# A minibinder on a bacterial FHA domain

The surface this binder covers is a patch of strands bordered by loops, with hydrophobic side chains set among charged and polar ones. It belongs to an FHA domain-containing protein from Myxococcota, and the binder is a three-helix miniprotein of 71 residues. Every structure and binding effect here is computed, not observed.

The target: MNPPTRNEFSPQQQPPMSRGAPPPVMQQQPLTVQQPQQPAYRNDNGYGGAAQSASLTVIYNGERISVSKDRFVIGRGKQSSDLTLKDPNVSRQHAMIEFQNGAYFMVDMGSTNGVEYNGQRIARKQIAEGDVYRICDHDLRFTFR

The starting binder: QSRAERLIEEYWRILAALGEDPREAAARLRQLRLAWRMIRADPSLSPQAKERQFTETVRFMIKMIEREAAQ

Folding the sequences together gives this model.
């Protein structure tokens, strides 16, 4: 039996974007409620409750690093960065991962060389599972798992 | 003048007061305006939530620039 209960939100994927707008994935999930009391259970087999908090991990050079702050700074500056990229072409405060309204965003902090996603320079983009962002010669891959 | 525009102006003034190269400051402002455009375009956010999100972003960026200058 398939659980087709998606109708409360659009079952369709996101609507088309308007001119460089971000996808309409919400950054917030302020549920009124989806039934606070006993969520029925999509049957995650009961065990998953904890991780649903969308713990984000960045994978860089094979290392997994937890995004443990609401604003997690990436840059060349050792004192100002939560993830330090040792590269003179990276700005001291290059980018950050920002958690707002239940979603994580990659945000360019005014870097000289930019942040790229799929070959395009971005200023702010919501992070999705499996996204890869490029800063100079460094690839940063993101996962919620 | 909207709150977002006042924040952008405050950010510019801080960069100037810290002696940032004008070309670098202009590039930073361009990225900040693009980030505001992305927030404004989100149909799931109320106008107040858009302003709040942008305010939080800009205030943090100001804090980080000032912290670095104090090093």
């Amino acid at each position: 039996m398939n659980p087709p209960t998606r109708n409360e939100f659009s079952p369709q994927q996101q609507p088309p974007m308007s001119r460089g707008a971000p996808p309409p994935v919400m950054q917030q999930q302020p549920l009124t409620v989806q039934q606070p009391q006993q969520p029925a259970y999509r049957n995650d087999n009961g065990y998953g409750g904890a991780a649903q908090s969308a713990s984000l991990t960045v994978i860089y050079n094979g290392e997994r690093i937890s995004v443990s702050k609401d604003r997690f700074v990436i840059g060349r500056g050792k004192q100002s960065s939560d993830l330090t990229l040792k590269d003179p072409n990276v700005s001291r405060q290059h980018a950050m991962i920002e958690f707002q309204n239940g979603a994580y965003f990659m945000v360019d902090m005014g870097s000289t060389n930019g942040v790229e996603y799929n070959g395009q320079r971005i200023a702010r983009k919501q992070i999705a599972e499996g996204d890869v962002y490029r800063i100079c010669d460094h690839d940063l891959r993101f996962t919620f798992r | 003048q909207s709150r977002a525009e006042r924040l952008i102006e405050e950010y510019w003034r801080i960069l100037a007061a810290l002696g940032e190269d004008p070309r670098e400051a202009a590039a930073r402002l361009r990225q900040l305006r693009l980030a505001w455009r992305m927030i404004r375009a989100d149909p799931s956010l109320s106008p107040q939530a858009k302003e709040r999100q942008f305010t939080e972003t800009v205030r943090f960026m100001i804090k980080m620039i000032e912290r670095e200058a104090a090093q």

At the start, the binder's helix 3 runs from the target's Q100 across V73, M96 and M109 to R92. Helix 2 lies beside the target's D108, G110 and R124. Each mutant is made from the best design so far and compared with it.

## Helix 3 and the target's strands

How would you characterise the effect of E56->I, in helix 3? Predicted binding suffers, and the change is dropped. The glutamate forms a salt bridge with the target's R71 and a hydrogen bond with Q100. Isoleucine can only rest against Q100, and as the binder moves, its T57 stops pressing on the target's E98. This polar spot seems to favor a side chain that can hydrogen-bond.

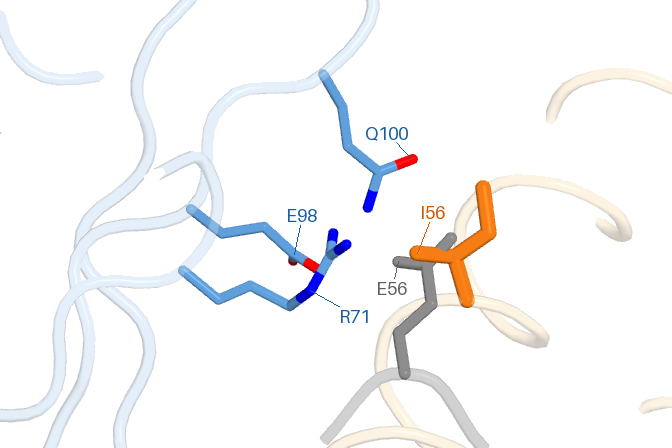
E56->I near the target's R71, E98 and Q100, with the old side chain gray, the new one orange and target residues blue. These views use one predicted model apiece and draw its polar contacts as dashes; the text goes by what most predictions agree on, which may be fewer bonds.

Do R28->P, A41->L and E56->P together make a better or a worse binder? A far worse one, by prediction. No reliable placement on the target emerges. Before, R28 in helix 2 lies against the target's G110, A41 has no lasting partner, and E56 holds R71 and Q100. Prolines within helices break backbone hydrogen bonding, a likely cause, though no single change can be blamed.

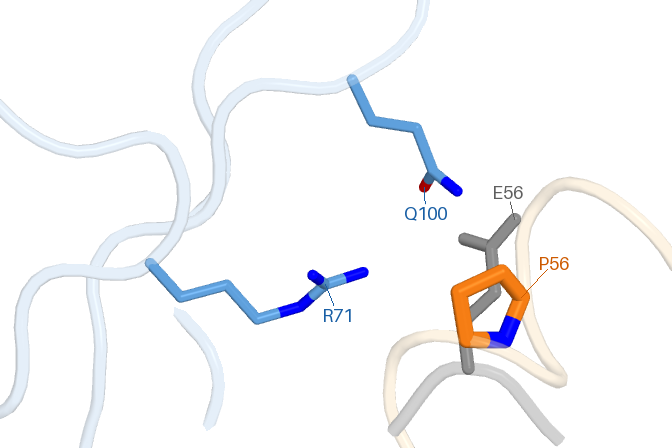
E56->P with the target's R71 and Q100.

## Helix 2 and the loop around G110

How would Y11->D, Q31->F and M64->I, one in each helix, alter engagement with the target? They are predicted to weaken it greatly, and the binder docks differently. Q31 hydrogen-bonds to the target's D108 and the backbone of I122, whereas phenylalanine settles against M96, V107 and M109. The branched I64 reaches the target's V73 but gives up S80 and a backbone hydrogen bond to Q93. Position 11 loses its faint touch on M109. The new hydrophobic contacts apparently cannot make up for the combined losses.

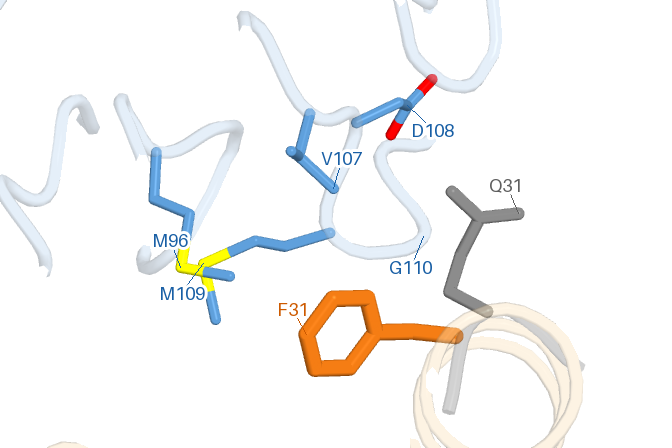
Q31->F among the target's M96, V107, D108, M109 and G110.

Would A27->R, in helix 2, tighten or loosen the grip? The model says tighten, and this mutant becomes the best design so far. Alanine makes no lasting contact. Arginine hydrogen-bonds to the backbone of the target's G110 and S111 and lies along T112, while a small shift brings the binder's M38 onto the target's R124. A long hydrogen-bond donor suits exposed loop backbone, which probably outweighs the like charge of the target's nearby R121.

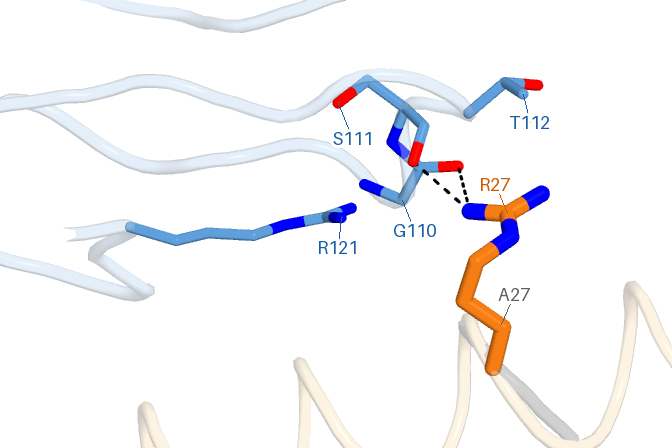
A27->R beside the target's G110, S111, T112 and R121.

## Along the length of helix 3

Is binding worse or better with Q53->E, in helix 3? Much worse, the prediction says. Glutamate keeps the glutamine's contacts with the target's Q100 and turns a hydrogen bond to R124 into a salt bridge. The binder's R27 even adds a hydrogen bond to the target's T112. These contacts do not explain the loss, though a charge may be costly to shield from water here. Q53 stays.

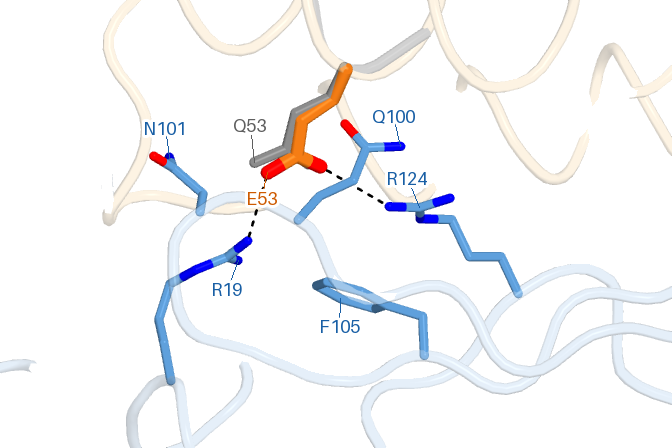
Q53->E with the target's Q100, N101, F105 and R124.

If Q31->W, E56->T and E68->R were adopted, would they be worth keeping? No, expected binding declines steeply, and the model finds no convincing complex. The original residues bond to the target's D108 and I122, to R71 and Q100, and to R92, respectively. Tryptophan is bulky, threonine is short, and arginine at the far end of helix 3 would face another positive charge. Any of these could contribute.

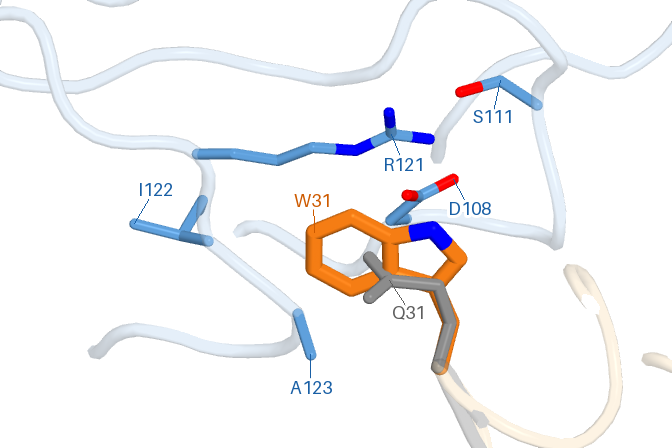
Q31->W, laid onto the earlier pose, near the target's D108, S111, R121, I122 and A123.

What effect does Q71->S have, at the binder's tail? Predicted binding is essentially unaltered, so the glutamine remains. It only grazes the target's Q79, and serine finds no regular partner, so little seems to be at stake.

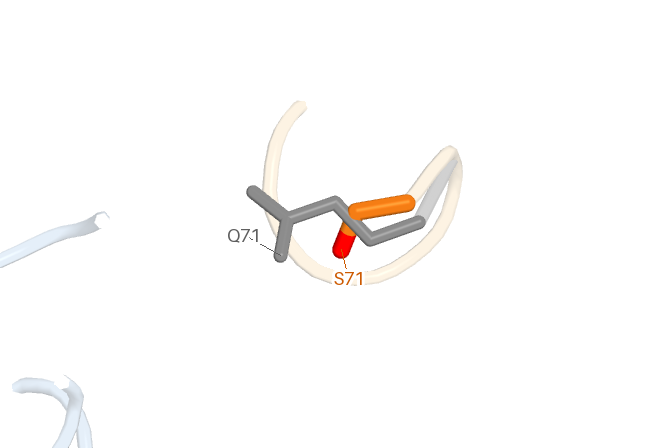
Q71->S, with no target residue near enough to draw.

## Helix 2, the edge near R124 and helix 1

Do R28->K and A35->V in helix 2, with A49->E in helix 3, give a better or a worse binder? A better one, as computed, and all three join R27 in the best design so far. Lysine keeps the contact with the target's G110. Valine sits against A123 and R124, which alanine only skims, and E49 newly reaches the target's N101. The binder's Q31 trades its hydrogen bond to I122 for contact with G110. Fuller packing is a plausible reason, but the credit belongs to the set.

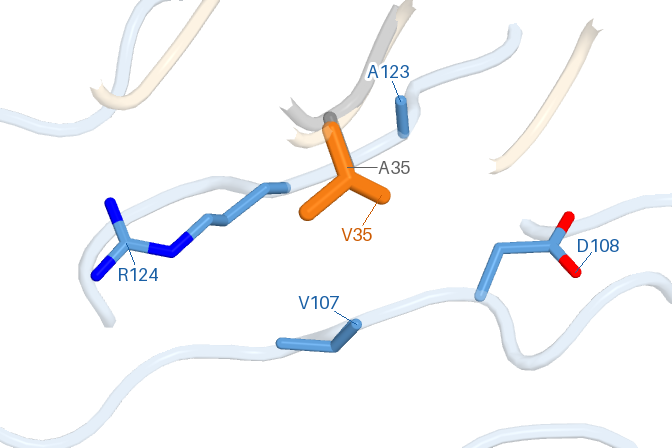
A35->V beside the target's V107, D108, A123 and R124.

How would K28->L alter engagement? It is expected to weaken it sharply, so lysine stays. Leucine loses the lysine's contact with the target's G110, and the binder shifts so that its Q31 no longer hydrogen-bonds to D108. Arginine and lysine both reach G110, suggesting that length, positive charge or both matter here.

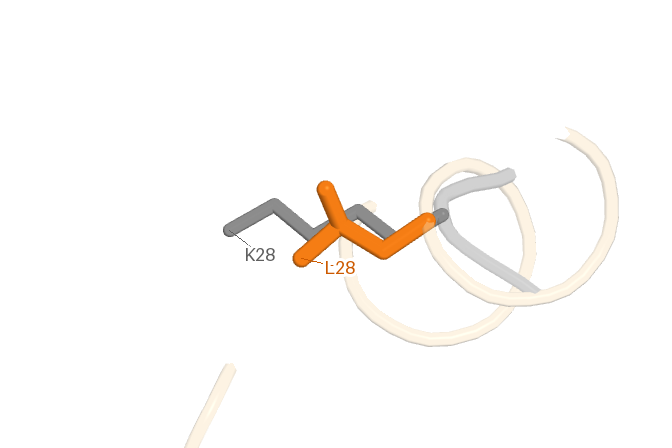
K28->L, with no target residue close enough to be shown.

Would E5->R, in helix 1, tighten or loosen the hold? Likely neither, by prediction, and it is not carried forward. Neither side chain keeps a contact with the target, which presumably explains why reversing the charge matters so little.

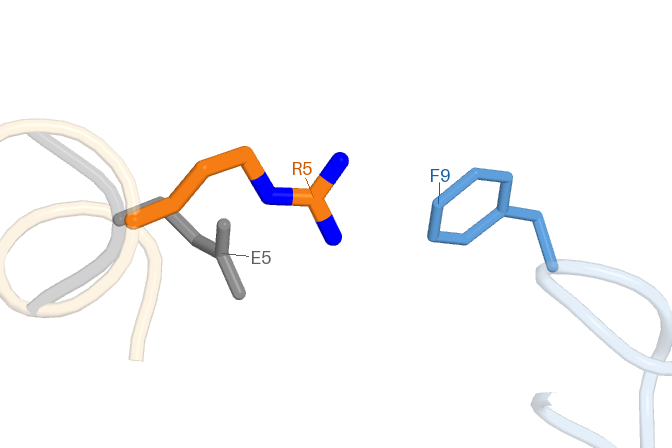
E5->R with the target's F9.

## Helix 3 opposite the target's R71

Is binding worse or better with R52->Q, E56->D and F60->W, all in helix 3? It is modelled as far worse. Aspartate, shorter than glutamate, only brushes the target's R71, E98 and Q100. Phenylalanine covers the target's R71, V73, M96 and M109, but tryptophan keeps only R71 and M96. Position 52 loses a slight touch on N101, and the binder's M64 leaves S80. Its T57 gains contacts with E98 and Q100, apparently too little to offset weaker polar bonding and a poorer hydrophobic fit together.

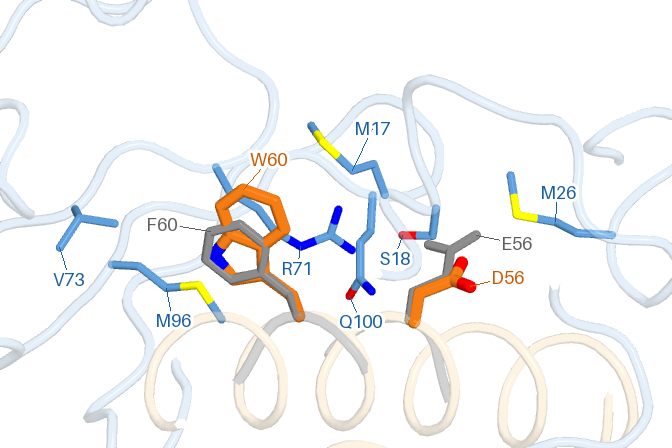
F60->W and E56->D near the target's R71, V73, M96 and Q100.

Would L45->V, E56->R and E68->L be worth keeping? Not especially: computed binding hardly moves, and they are set aside. The salt bridges to the target's R71 and R92 both vanish. Yet R56 still hydrogen-bonds to Q100, as the binder's T57 now does, and L68 lies against R92 and Q93. In the loop before helix 3, position 45 loses only a marginal touch on the target's N101. The bridges thus look replaceable in this combination, and reaching Q100 with a polar group may matter more than charge.

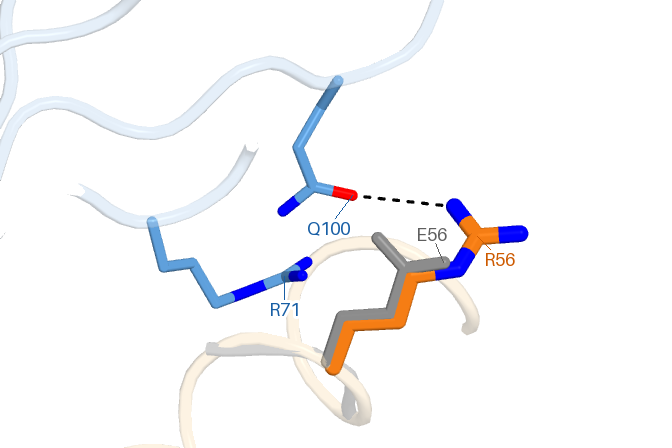
E56->R with the target's R71 and Q100.

## The face of helix 2 and the rim of the interface

How would you describe the effect of R27->A, Q31->W and M38->E, all in helix 2? Predicted binding suffers badly, and the binder takes up another position. Alanine gives up the hydrogen bonds to the target's G110, S111 and T112. Tryptophan bonds to the backbone of D108 and leans on M109 and G110, but loses the glutamine's contact with A123. Position 38 leaves R124 and only skims the target's L31. Undoing the helpful arginine probably contributes, though the three act together.

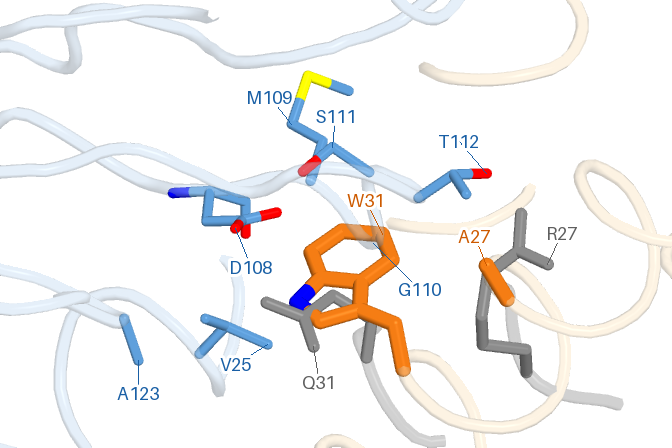
Q31->W and R27->A by the target's D108, M109, G110, S111, T112 and A123.

Does V35->D yield a better or a worse binder? A worse one, the model predicts, so valine stays. Aspartate gains a salt bridge with the target's R124 but loses the valine's contact with A123. The binder's Q53 and T57 gain hydrogen bonds to Q100, while its R27 sits near the target's like-charged R121. A small nonpolar side chain seems to suit this spot better than a charge.

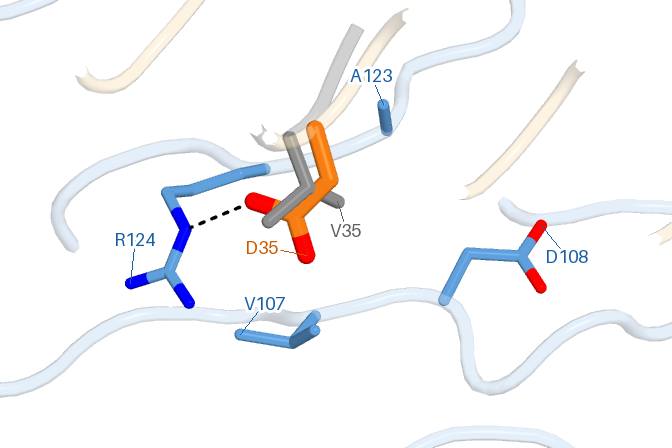
V35->D beside the target's V107, D108, A123 and R124.

How would R23->M, K28->M and R30->W, all in helix 2, affect engagement? They weaken it markedly in the prediction. Positions 23 and 30 have no lasting target contact before or after, and M28 only grazes the target's G110. That echoes the leucine at 28, but three positive charges go at once, so the cause remains uncertain.

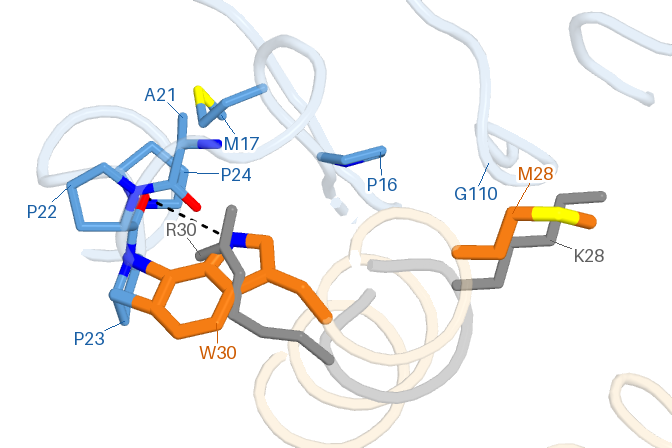
R30->W and K28->M with the target's P16, M17, P22, P23, P24 and G110.

Would R52->K, in helix 3, tighten or loosen the grip? Neither, as far as the model can tell, and arginine stays. Lysine preserves the charge and gives up only a glancing contact with the target's N101.

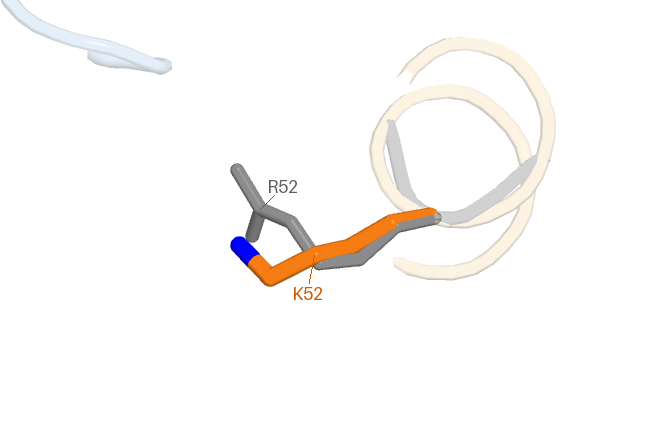
R52->K, with no target residue in drawing range.

## What this target wants from a binder

The best design overall carries A27->R, R28->K, A35->V and A49->E. It is predicted to bind far better than the start, with a confidently modelled interface.

Its sequence: QSRAERLIEEYWRILAALGEDPREAARKLRQLRLVWRMIRADPSLSPQEKERQFTETVRFMIKMIEREAAQ

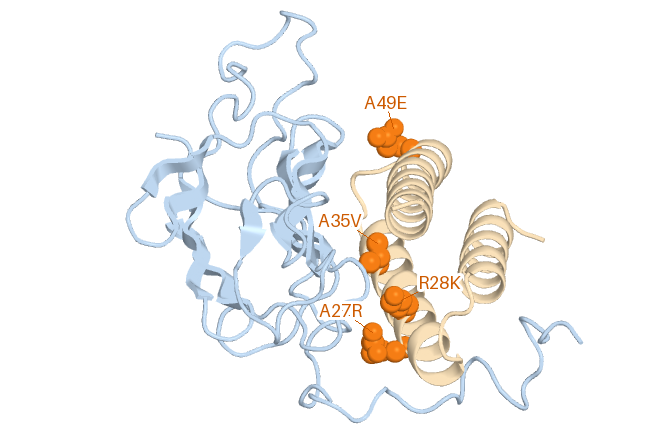
The final complex, with the target pale blue, the binder pale orange and side chains that differ from the start as orange spheres.

On helix 2, the predictions favor arginine at 27 for the target's G110 to T112 loop, a long basic residue at 28, and a small nonpolar one at 35 against A123 and R124. Q31 bonds to the target's D108, and M38 and I39 cover R124.

On helix 3, the favored design lays F60, M61 and M64 over the target's V73, M96 and M109, with T57 bonded to E98, E49 against N101 and E68 against R92. The predictions favor neutral glutamine at 53 and a long polar side chain at 56, both meeting the target's Q100. Positions 5, 52 and 71 tolerate the single changes tried.

The predictions count against acids at 35 and 53, even though they form salt bridges, and against leucine at 28 and isoleucine at 56. Helix prolines, aromatics at 31 and tryptophan at 60 also look unwise, though they appear only alongside other changes.